Researcher: The target is calmodulin-like protein 3, and the binder is a 94-residue minibinder. Here are both starting sequences.

Target: MANQLTEEQIAEFKEAFSLFDKDGDGCITTQELGTVMRSLGQNPTEAELQDMVNEIDKDGNGTVDFPEFLTMMSRKMKDTDSEEEIREAFRVFDKDGNGFVSAAELRHVMTRLGEKLSDEEVDEMIQAADTDGDGQVNYEEFVHMLVSK

Starting binder, the first parent: MSEKEFRKELKEIKREIEELFRKLSEKSGDPEFSAAAYFIFILAVKLVEKSPRKERMLRELKEFKKELKKAKNKKEALKKLVELWRKLMKIEKQ

Predicted starting complex, target first:
Amino acid sequence: MANQLTEEQIAEFKEAFSLFDKDGDGCITTQELGTVMRSLGQNPTEAELQDMVNEIDKDGNGTVDFPEFLTMMSRKMKDTDSEEEIREAFRVFDKDGNGFVSAAELRHVMTRLGEKLSDEEVDEMIQAADTDGDGQVNYEEFVHMLVSK
Amino acid sequence: MSEKEFRKELKEIKREIEELFRKLSEKSGDPEFSAAAYFIFILAVKLVEKSPRKERMLRELKEFKKELKKAKNKKEALKKLVELWRKLMKIEKQ
Repeated sequence: MANQLTEEQIAEFKEAFSLFDKDGDGCITTQELGTVMRSLGQNPTEAELQDMVNEIDKDGNGTVDFPEFLTMMSRKMKDTDSEEEIREAFRVFDKDGNGFVSAAELRHVMTRLGEKLSDEEVDEMIQAADTDGDGQVNYEEFVHMLVSK
Repeated sequence: MSEKEFRKELKEIKREIEELFRKLSEKSGDPEFSAAAYFIFILAVKLVEKSPRKERMLRELKEFKKELKKAKNKKEALKKLVELWRKLMKIEKQ
């Protein structure tokens, strides 16, 4: 997850940003932010856009320069990479490849990590996480909940 | 405390703890730790949200954040997270 943006990614972001930098002054409006992001294949909600604007535009001047945009995109790409890393970790638990984690798999992983949980504790965790009532955890829902703050 | 204040504080502490876990996960490079830590932490948050003793449990989350900041590695962090779960379950069963 500590990946930095590549030169190719930076060039792609700059090209998209420049299409909306109509005065050539190195800035776009906060109103254009969503459109630039969608041109790069992102799909932010209005709430997400407002949060991004609030983080970046601390002066309230209604514009975003390219360094600010790049910082924001770096964070968003980093969050996406974290999601995939976590999903890959859950696949290690899921020996059958069926999209679920069982109590036995959880217990095994925790033991390898140095924590021994009682059978009751593992069952309680699985039951708390089990949205379908089938005794297993759909980890895609958990990954999604983790990144959907 | 009001329901609005509780949800605001829970959201803030959740974000802060997740950021601490993200940093530890990046440092360790261990996907099993990342999965286990996030799994247990998300469950802990769900337990706090649903509990009739949610304010007491929120205080345990705040204390856990302090302990997590002191953790120097994934092993210590996971130990503290398991201890948090046990404390929350003890409160839930009262």

Modeller: Every structure and every verdict on binding here is computed from modelled complexes of the two chains; none is a laboratory measurement.

Researcher: The first variant carries three swaps: A36→M and I40→D on helix 2, and M89→Y on helix 4. Explain briefly how they change binding to the target.

Modeller: Together they are predicted to erode binding badly, so the parent stays. In the parent, I40 packs against the target's M110 and M125, M89 rests on its E124, and A36 only brushes F93, M110 and L113. The variant gives no pose reliable enough to read new contacts from. A charged aspartate replacing a greasy isoleucine is a plausible culprit, but three swaps came together and none is isolated.

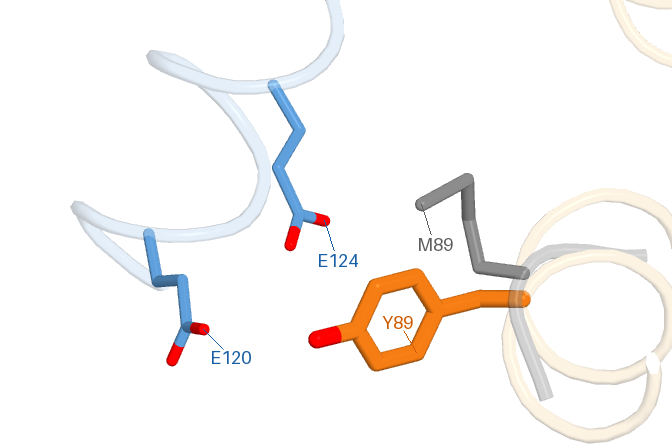
M89→Y near the target's E120 and E124, with the old side chain gray, the new one orange and the target's residues blue, the variant laid onto the earlier pose. Dashes in these pictures mark polar contacts in a single prediction; the text counts only contacts that most of the models share.

Researcher: Next is a single swap on helix 1, E18→V. Good or bad for binding?

Modeller: Good, by prediction: binding improves, and this variant becomes the parent. E18 packs on the target's L146 and pairs its charge with K149. V18 gives up the salt bridge but keeps L146, and nearby R22 now packs on S82. My inference is that a greasy side chain simply suits L146 better than a charged one.

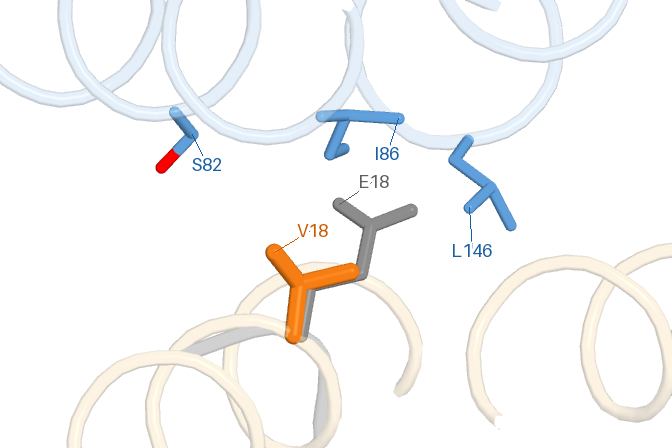
E18→V beside the target's S82, I86 and L146, with the old binder laid onto the new pose.

Researcher: What's the binding verdict on S34→V, on helix 2?

Modeller: Unfavorable: weaker binding is expected, and the parent is kept. That is odd from the contacts alone. S34 hardly meets the target's A89, whereas V34 packs against it, and neighbouring A35 reaches A89 too. The one listed loss is distant, a salt bridge from the binder's K11 to the target's D51. The contacts don't really explain the drop.

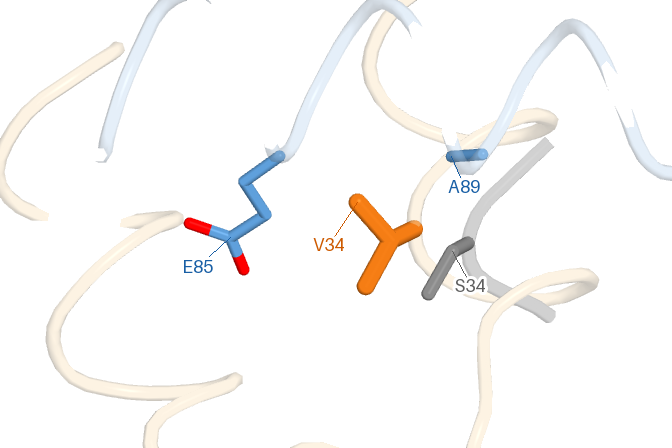
S34→V with the target's E85 and A89.

Researcher: Give me a call on F39→M on helix 2 with E83→R on helix 4: keep, cut or indifferent?

Modeller: Cut; predicted binding worsens, so neither swap goes forward. F39 sits among the target's F90, L106, M110, M125, I126, A129 and F142. M39 holds only F90 and L106 of these, adding V101 and V137. Residue 83 has no steady contact before or after. Losing the aromatic ring probably leaves the greasy pocket less well filled, though this pair can't prove it.

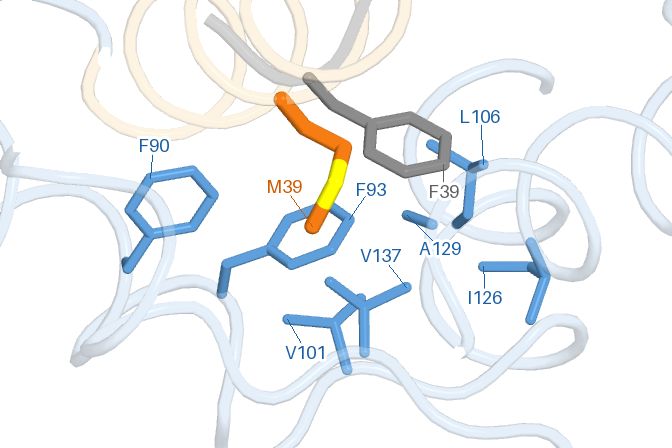
F39→M among the target's F90, F93, V101, L106, I126, A129 and V137.

Researcher: Two neighbours on helix 2 change next, I42→A and L43→I. How do they affect binding?

Modeller: They leave it about as it is, according to the model, and the parent stays. A42 loses the target's F90 but still packs on F142 and L146. I43 keeps M125 and A129, exchanging A128 for F142. Both positions remain greasy, which probably explains the flat result, though one swap could be masking the other.

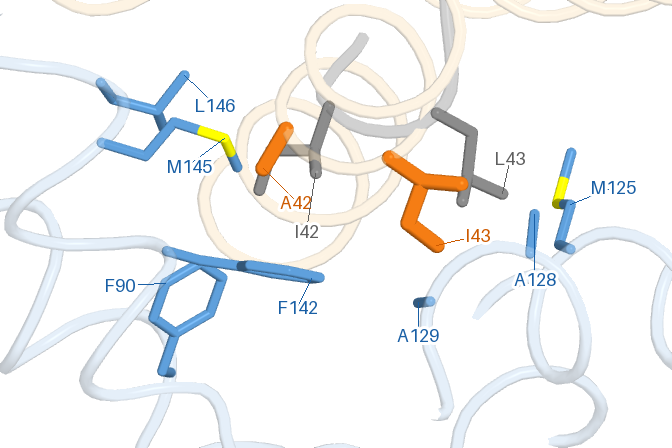
I42→A and L43→I near the target's F90, M125, A128, A129, F142, M145 and L146.

Researcher: F39→M appears again, now with V82→K and M89→I on helix 4. Good or bad?

Modeller: Bad: weaker binding is predicted, and the parent holds. M39 again loses M110, M125, I126 and A129 on the target, picking up V137. K82 still packs on L117 and adds a hydrogen bond to the backbone of E115. Residue 89 only grazes E124 either way. The thinner greasy contact at 39 is the likeliest cost, but the trio doesn't isolate it.

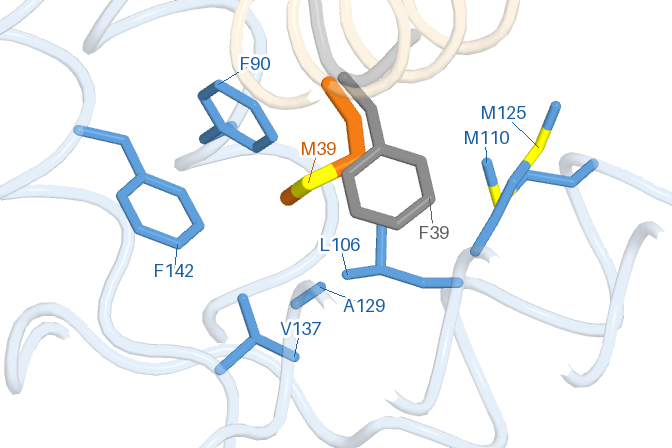
F39→M with the target's F90, L106, M110, M125, A129, V137 and F142.

Researcher: What's the verdict on Y38→F, on helix 2, with R86→I, on helix 4?

Modeller: Unfavorable: a large loss of binding is predicted, and both swaps are dropped. F38 keeps Y38's packing on the target's I86, F90 and L146, and adds A89. R86, however, forms a salt bridge with E121 and a hydrogen bond to the backbone of K116; I86 in the binder merely brushes L117 and E121. Losing a positive charge opposite an acidic residue may be the main harm, but the swaps aren't separated.

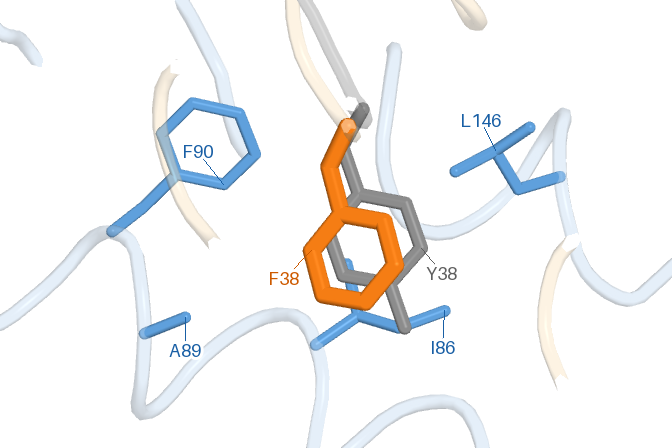
Y38→F beside the target's I86, A89, F90 and L146.

Researcher: I42→A returns, paired with K46→I, also on helix 2. Keep, cut or indifferent?

Modeller: Keep; binding is predicted to improve, and the pair enters the parent. A42 again trades away F90 while holding the target's F142 and L146. K46 packs only on M145, whereas I46 packs on A129, F142 and M145. A greasy side chain seems to fit that patch better than a charged one. No variant tests K46→I alone, so the credit stays shared.

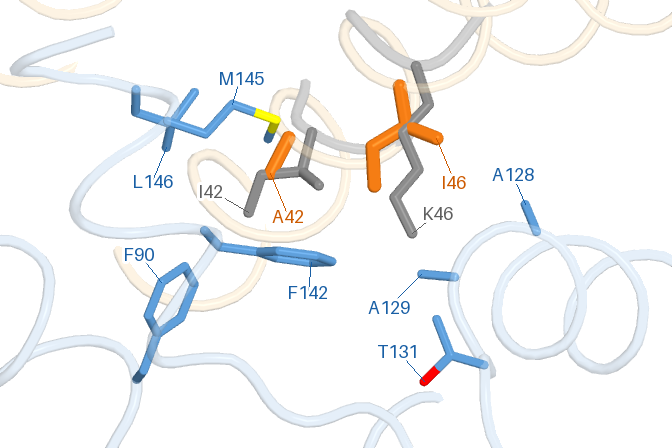
I42→A and K46→I near the target's F90, A128, A129, T131, F142, M145 and L146.

Researcher: Now F39→M by itself in this new parent. How does it change binding?

Modeller: It erodes binding in the model, so F39 stays. The phenylalanine packs on the target's F90, F93, V101, L106, I126, V137 and F142. Methionine keeps F90, F93, V101 and F142 but loses the other three. With nothing else changed, the drop belongs to this swap, and the likely reason is that methionine lacks the aromatic ring.

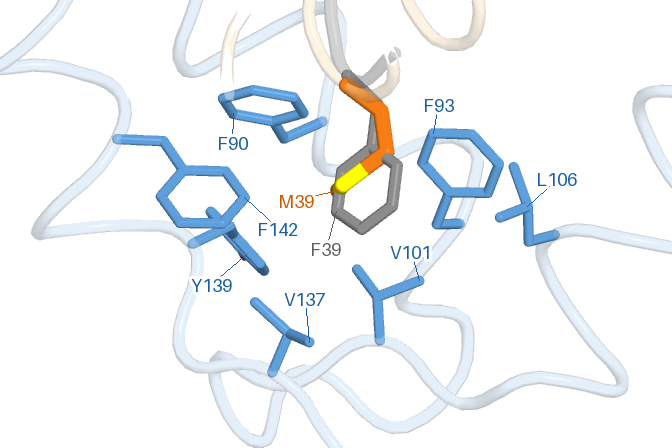
F39→M among the target's F90, F93, V101, L106, V137, Y139 and F142.

Researcher: D30→F, in a loop, comes with Y38→V on helix 2. Good or bad for binding?

Modeller: Bad, and by a wide predicted margin; the parent is unchanged. D30 barely meets the target's L113, and F30 finds no steady contact at all. Y38 packs on I86, A89, F90 and L146, while V38 keeps only I86 and F90. Valine is probably too small to cover that surface, though D30→F may contribute.

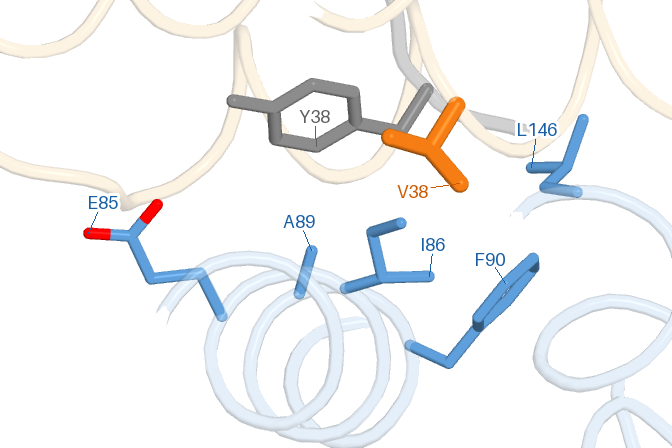
Y38→V with the target's E85, I86, A89, F90 and L146.

Researcher: What's the verdict on I40→D alone?

Modeller: Unfavorable: binding is predicted to be far weaker, and I40 stays. The isoleucine packs on the target's M110 and M125. With aspartate there, the model again offers no trustworthy pose, so there are no new contacts to compare. A negative charge facing greasy methionines is the likely problem, and here no other swap shares the blame.

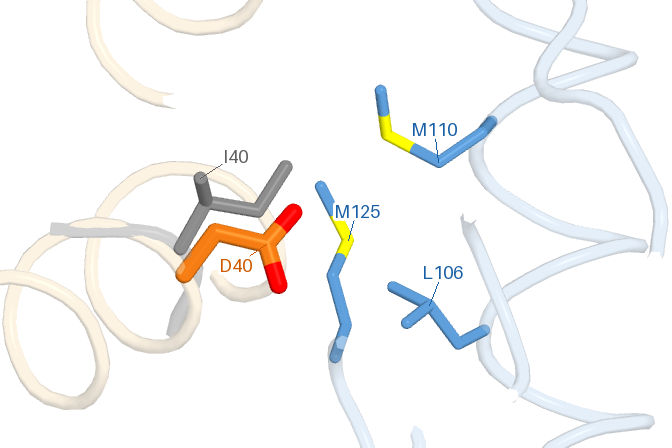
I40→D at the target's L106, M110 and M125, with the variant laid onto the earlier pose.

Researcher: Give me a call on Y38→F with F39→S.

Modeller: Cut; predicted binding falls sharply, and the parent remains. F38 keeps all four of Y38's target contacts: I86, A89, F90 and L146. S39 is left grazing F90, F93, L106 and F142, and no longer reaches V101, I126 or V137. A small, polar serine probably cannot fill the greasy pocket, although the two swaps are tested only together.

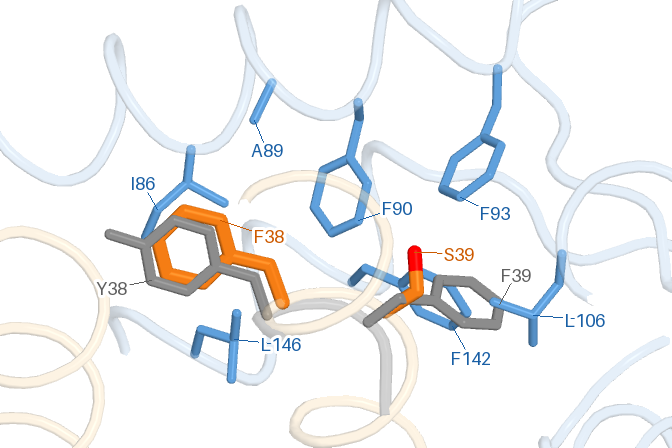
Y38→F and F39→S near the target's I86, A89, F90, F93, L106, F142 and L146.

Researcher: Three swaps next: R15→N on helix 1, L43→I on helix 2 and V82→K on helix 4. How do they change binding?

Modeller: They boost it, the model predicts, and all three join the parent. R15 sits close to the target's like-charged R75; N15 lightly touches L146, S148 and K149 instead. I43 keeps M125 and F142 and adds A129. K82 holds L117, adds packing on M110 and E115, and gains a salt bridge with E115 and a hydrogen bond to the backbone of K116. A positive charge beside acidic E115 is a sensible source of gain, but no swap is isolated.

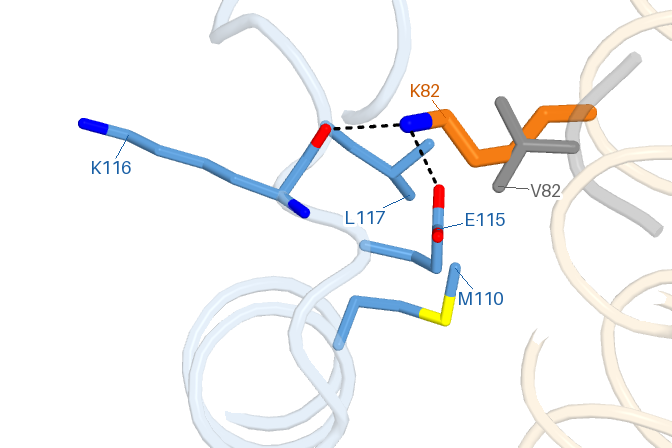
V82→K with the target's M110, E115, K116 and L117.

Researcher: On helix 2, F39→V and I43→W shift bulk from one position to another. Good or bad?

Modeller: Bad: much weaker binding is predicted, so both are left out. V39 keeps only F90 and F93 of the phenylalanine's seven target contacts. W43 still packs on M125, A129 and F142, and adds L106, I126 and V137. Even so, the tryptophan doesn't seem to make up for the lost ring at 39, though the pair can't say which swap costs more.

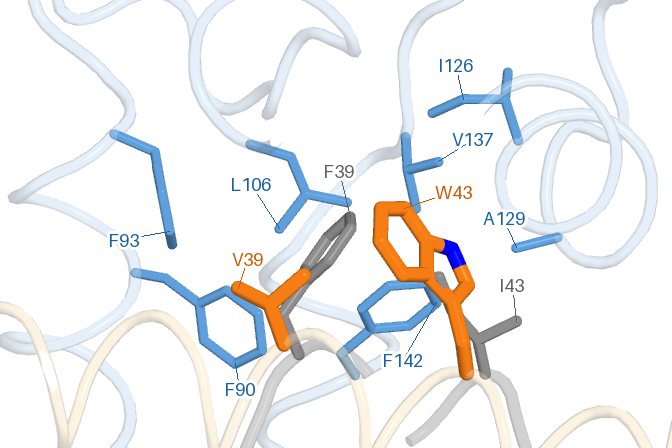
F39→V and I43→W among the target's F90, F93, L106, I126, A129, V137 and F142.

Researcher: What's the verdict on E32→A, on helix 2?

Modeller: Indifferent: no real change is predicted, and the parent keeps E32. The glutamate packs on the target's V109 and L113 and forms a salt bridge with R112. A32 retains only L113, but the binder's D30 now makes a salt bridge with R112. That replacement charge pair may be why the loss costs so little.

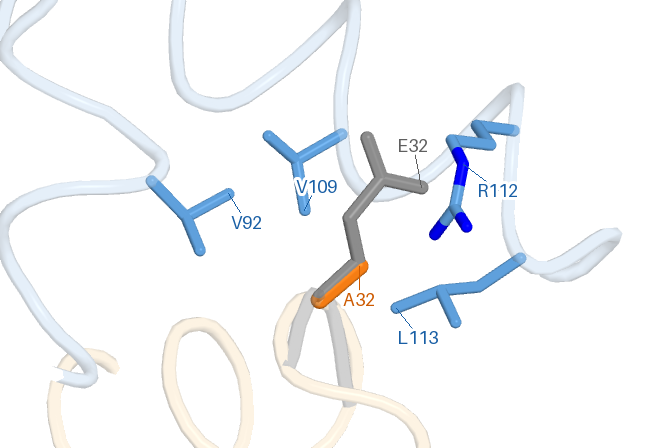
E32→A near the target's V92, V109, R112 and L113.

Researcher: Give me a call on R22→Q and E26→P, on helix 1, with I46→K on helix 2.

Modeller: Cut; binding is predicted to worsen, and the parent stands. Q22 still packs on the target's E85 and adds hydrogen bonds to S82 and E85. Residue 26 has no steady contact before or after. K46 loses F142, keeps M145, and gains a salt bridge with E141 and a hydrogen bond to the backbone of A129. Those polar gains may not repay the lost greasy contact, but the three swaps remain tangled.

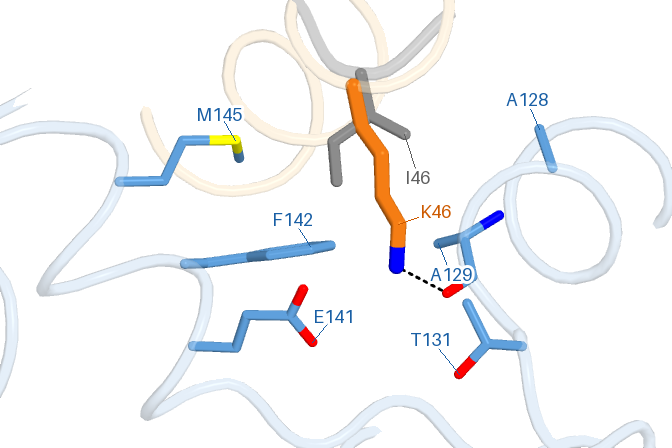
I46→K with the target's A128, A129, T131, E141, F142 and M145.

Researcher: How do L78→Y and K93→E, both on helix 4, change binding?

Modeller: They erode it heavily in the model, and neither is adopted. L78 packs on the target's M110, L113 and E115; Y78 keeps only L113. K93 has a salt bridge with E124, while E93 has no steady contact. Putting a negative charge near acidic E124 is an obvious suspect, yet the lost packing at 78 could matter as much.

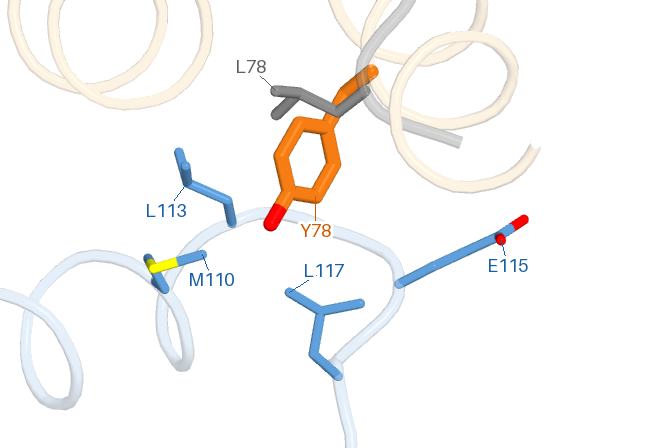
L78→Y with the target's M110, L113, E115 and L117.

Researcher: K14→V on helix 1, with M89→Y on helix 4: good or bad?

Modeller: Bad: predicted binding weakens, and the parent is kept. V14 still packs on the target's L146 but loses K14's hydrogen bonds to the backbone of M145, L146 and S148, which valine's side chain cannot form. That is the likeliest cost. Y89 packs on E124 just as M89 does, though K93's salt bridge and W85's hydrogen bond to E124 also disappear, so the blame is not settled.

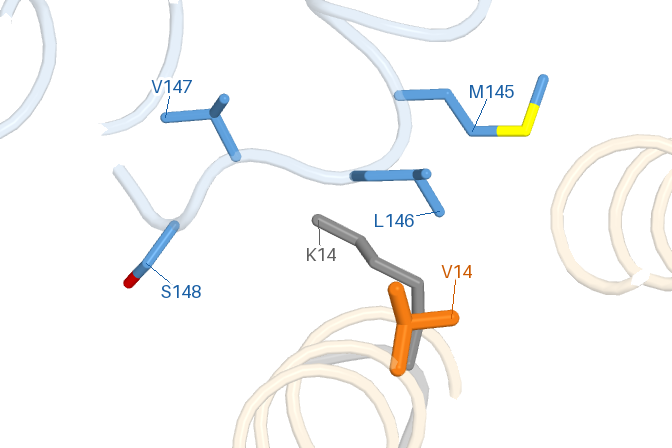
K14→V near the target's M145, L146, V147 and S148.

Researcher: Which design finishes as the overall best?

Modeller: The parent that includes R15→N, L43→I and V82→K, on top of E18→V, I42→A and K46→I. It is predicted to bind far better than the starting design.

Final binder: MSEKEFRKELKEIKNEIVELFRKLSEKSGDPEFSAAAYFIFAIAVILVEKSPRKERMLRELKEFKKELKKAKNKKEALKKLKELWRKLMKIEKQ

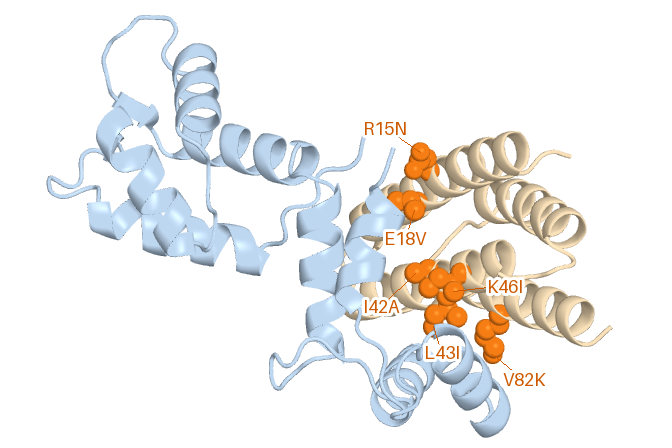
The whole final complex, target pale blue and binder pale orange, with the side chains that differ from the start shown as orange spheres.

Researcher: So what does this target want from a binder?

Modeller: The predictions favor a greasy core on helix 2, with charges placed around it. F39 is the clearest anchor: methionine alone weakens it, and variants with valine or serine there also fall. I40 must stay greasy, since aspartate alone is ruinous.

At 38, a large aromatic looks best. Valine appears only in a losing pair, and phenylalanine keeps the packing but is never tested alone. Position 43 accepts leucine or isoleucine, alanine is tolerated at 42, and isoleucine seems to suit 46 better than lysine. On helix 1, valine at 18 is a clear gain beside the target's L146.

Around the edge, the target's E115, E121 and E124 favor positive partners at K82, R86 and K93, while K14 appears useful for its hydrogen bonds to the target's backbone. The evidence for these four comes from combined swaps, so hold it loosely. E32 looks dispensable, and 89 is unresolved.

What to avoid: a charge in the greasy core, a small or non-aromatic side chain at 39, negative charge facing the target's acidic residues, and the assumption that more contact always helps. S34→V adds contact and is still predicted to bind less well.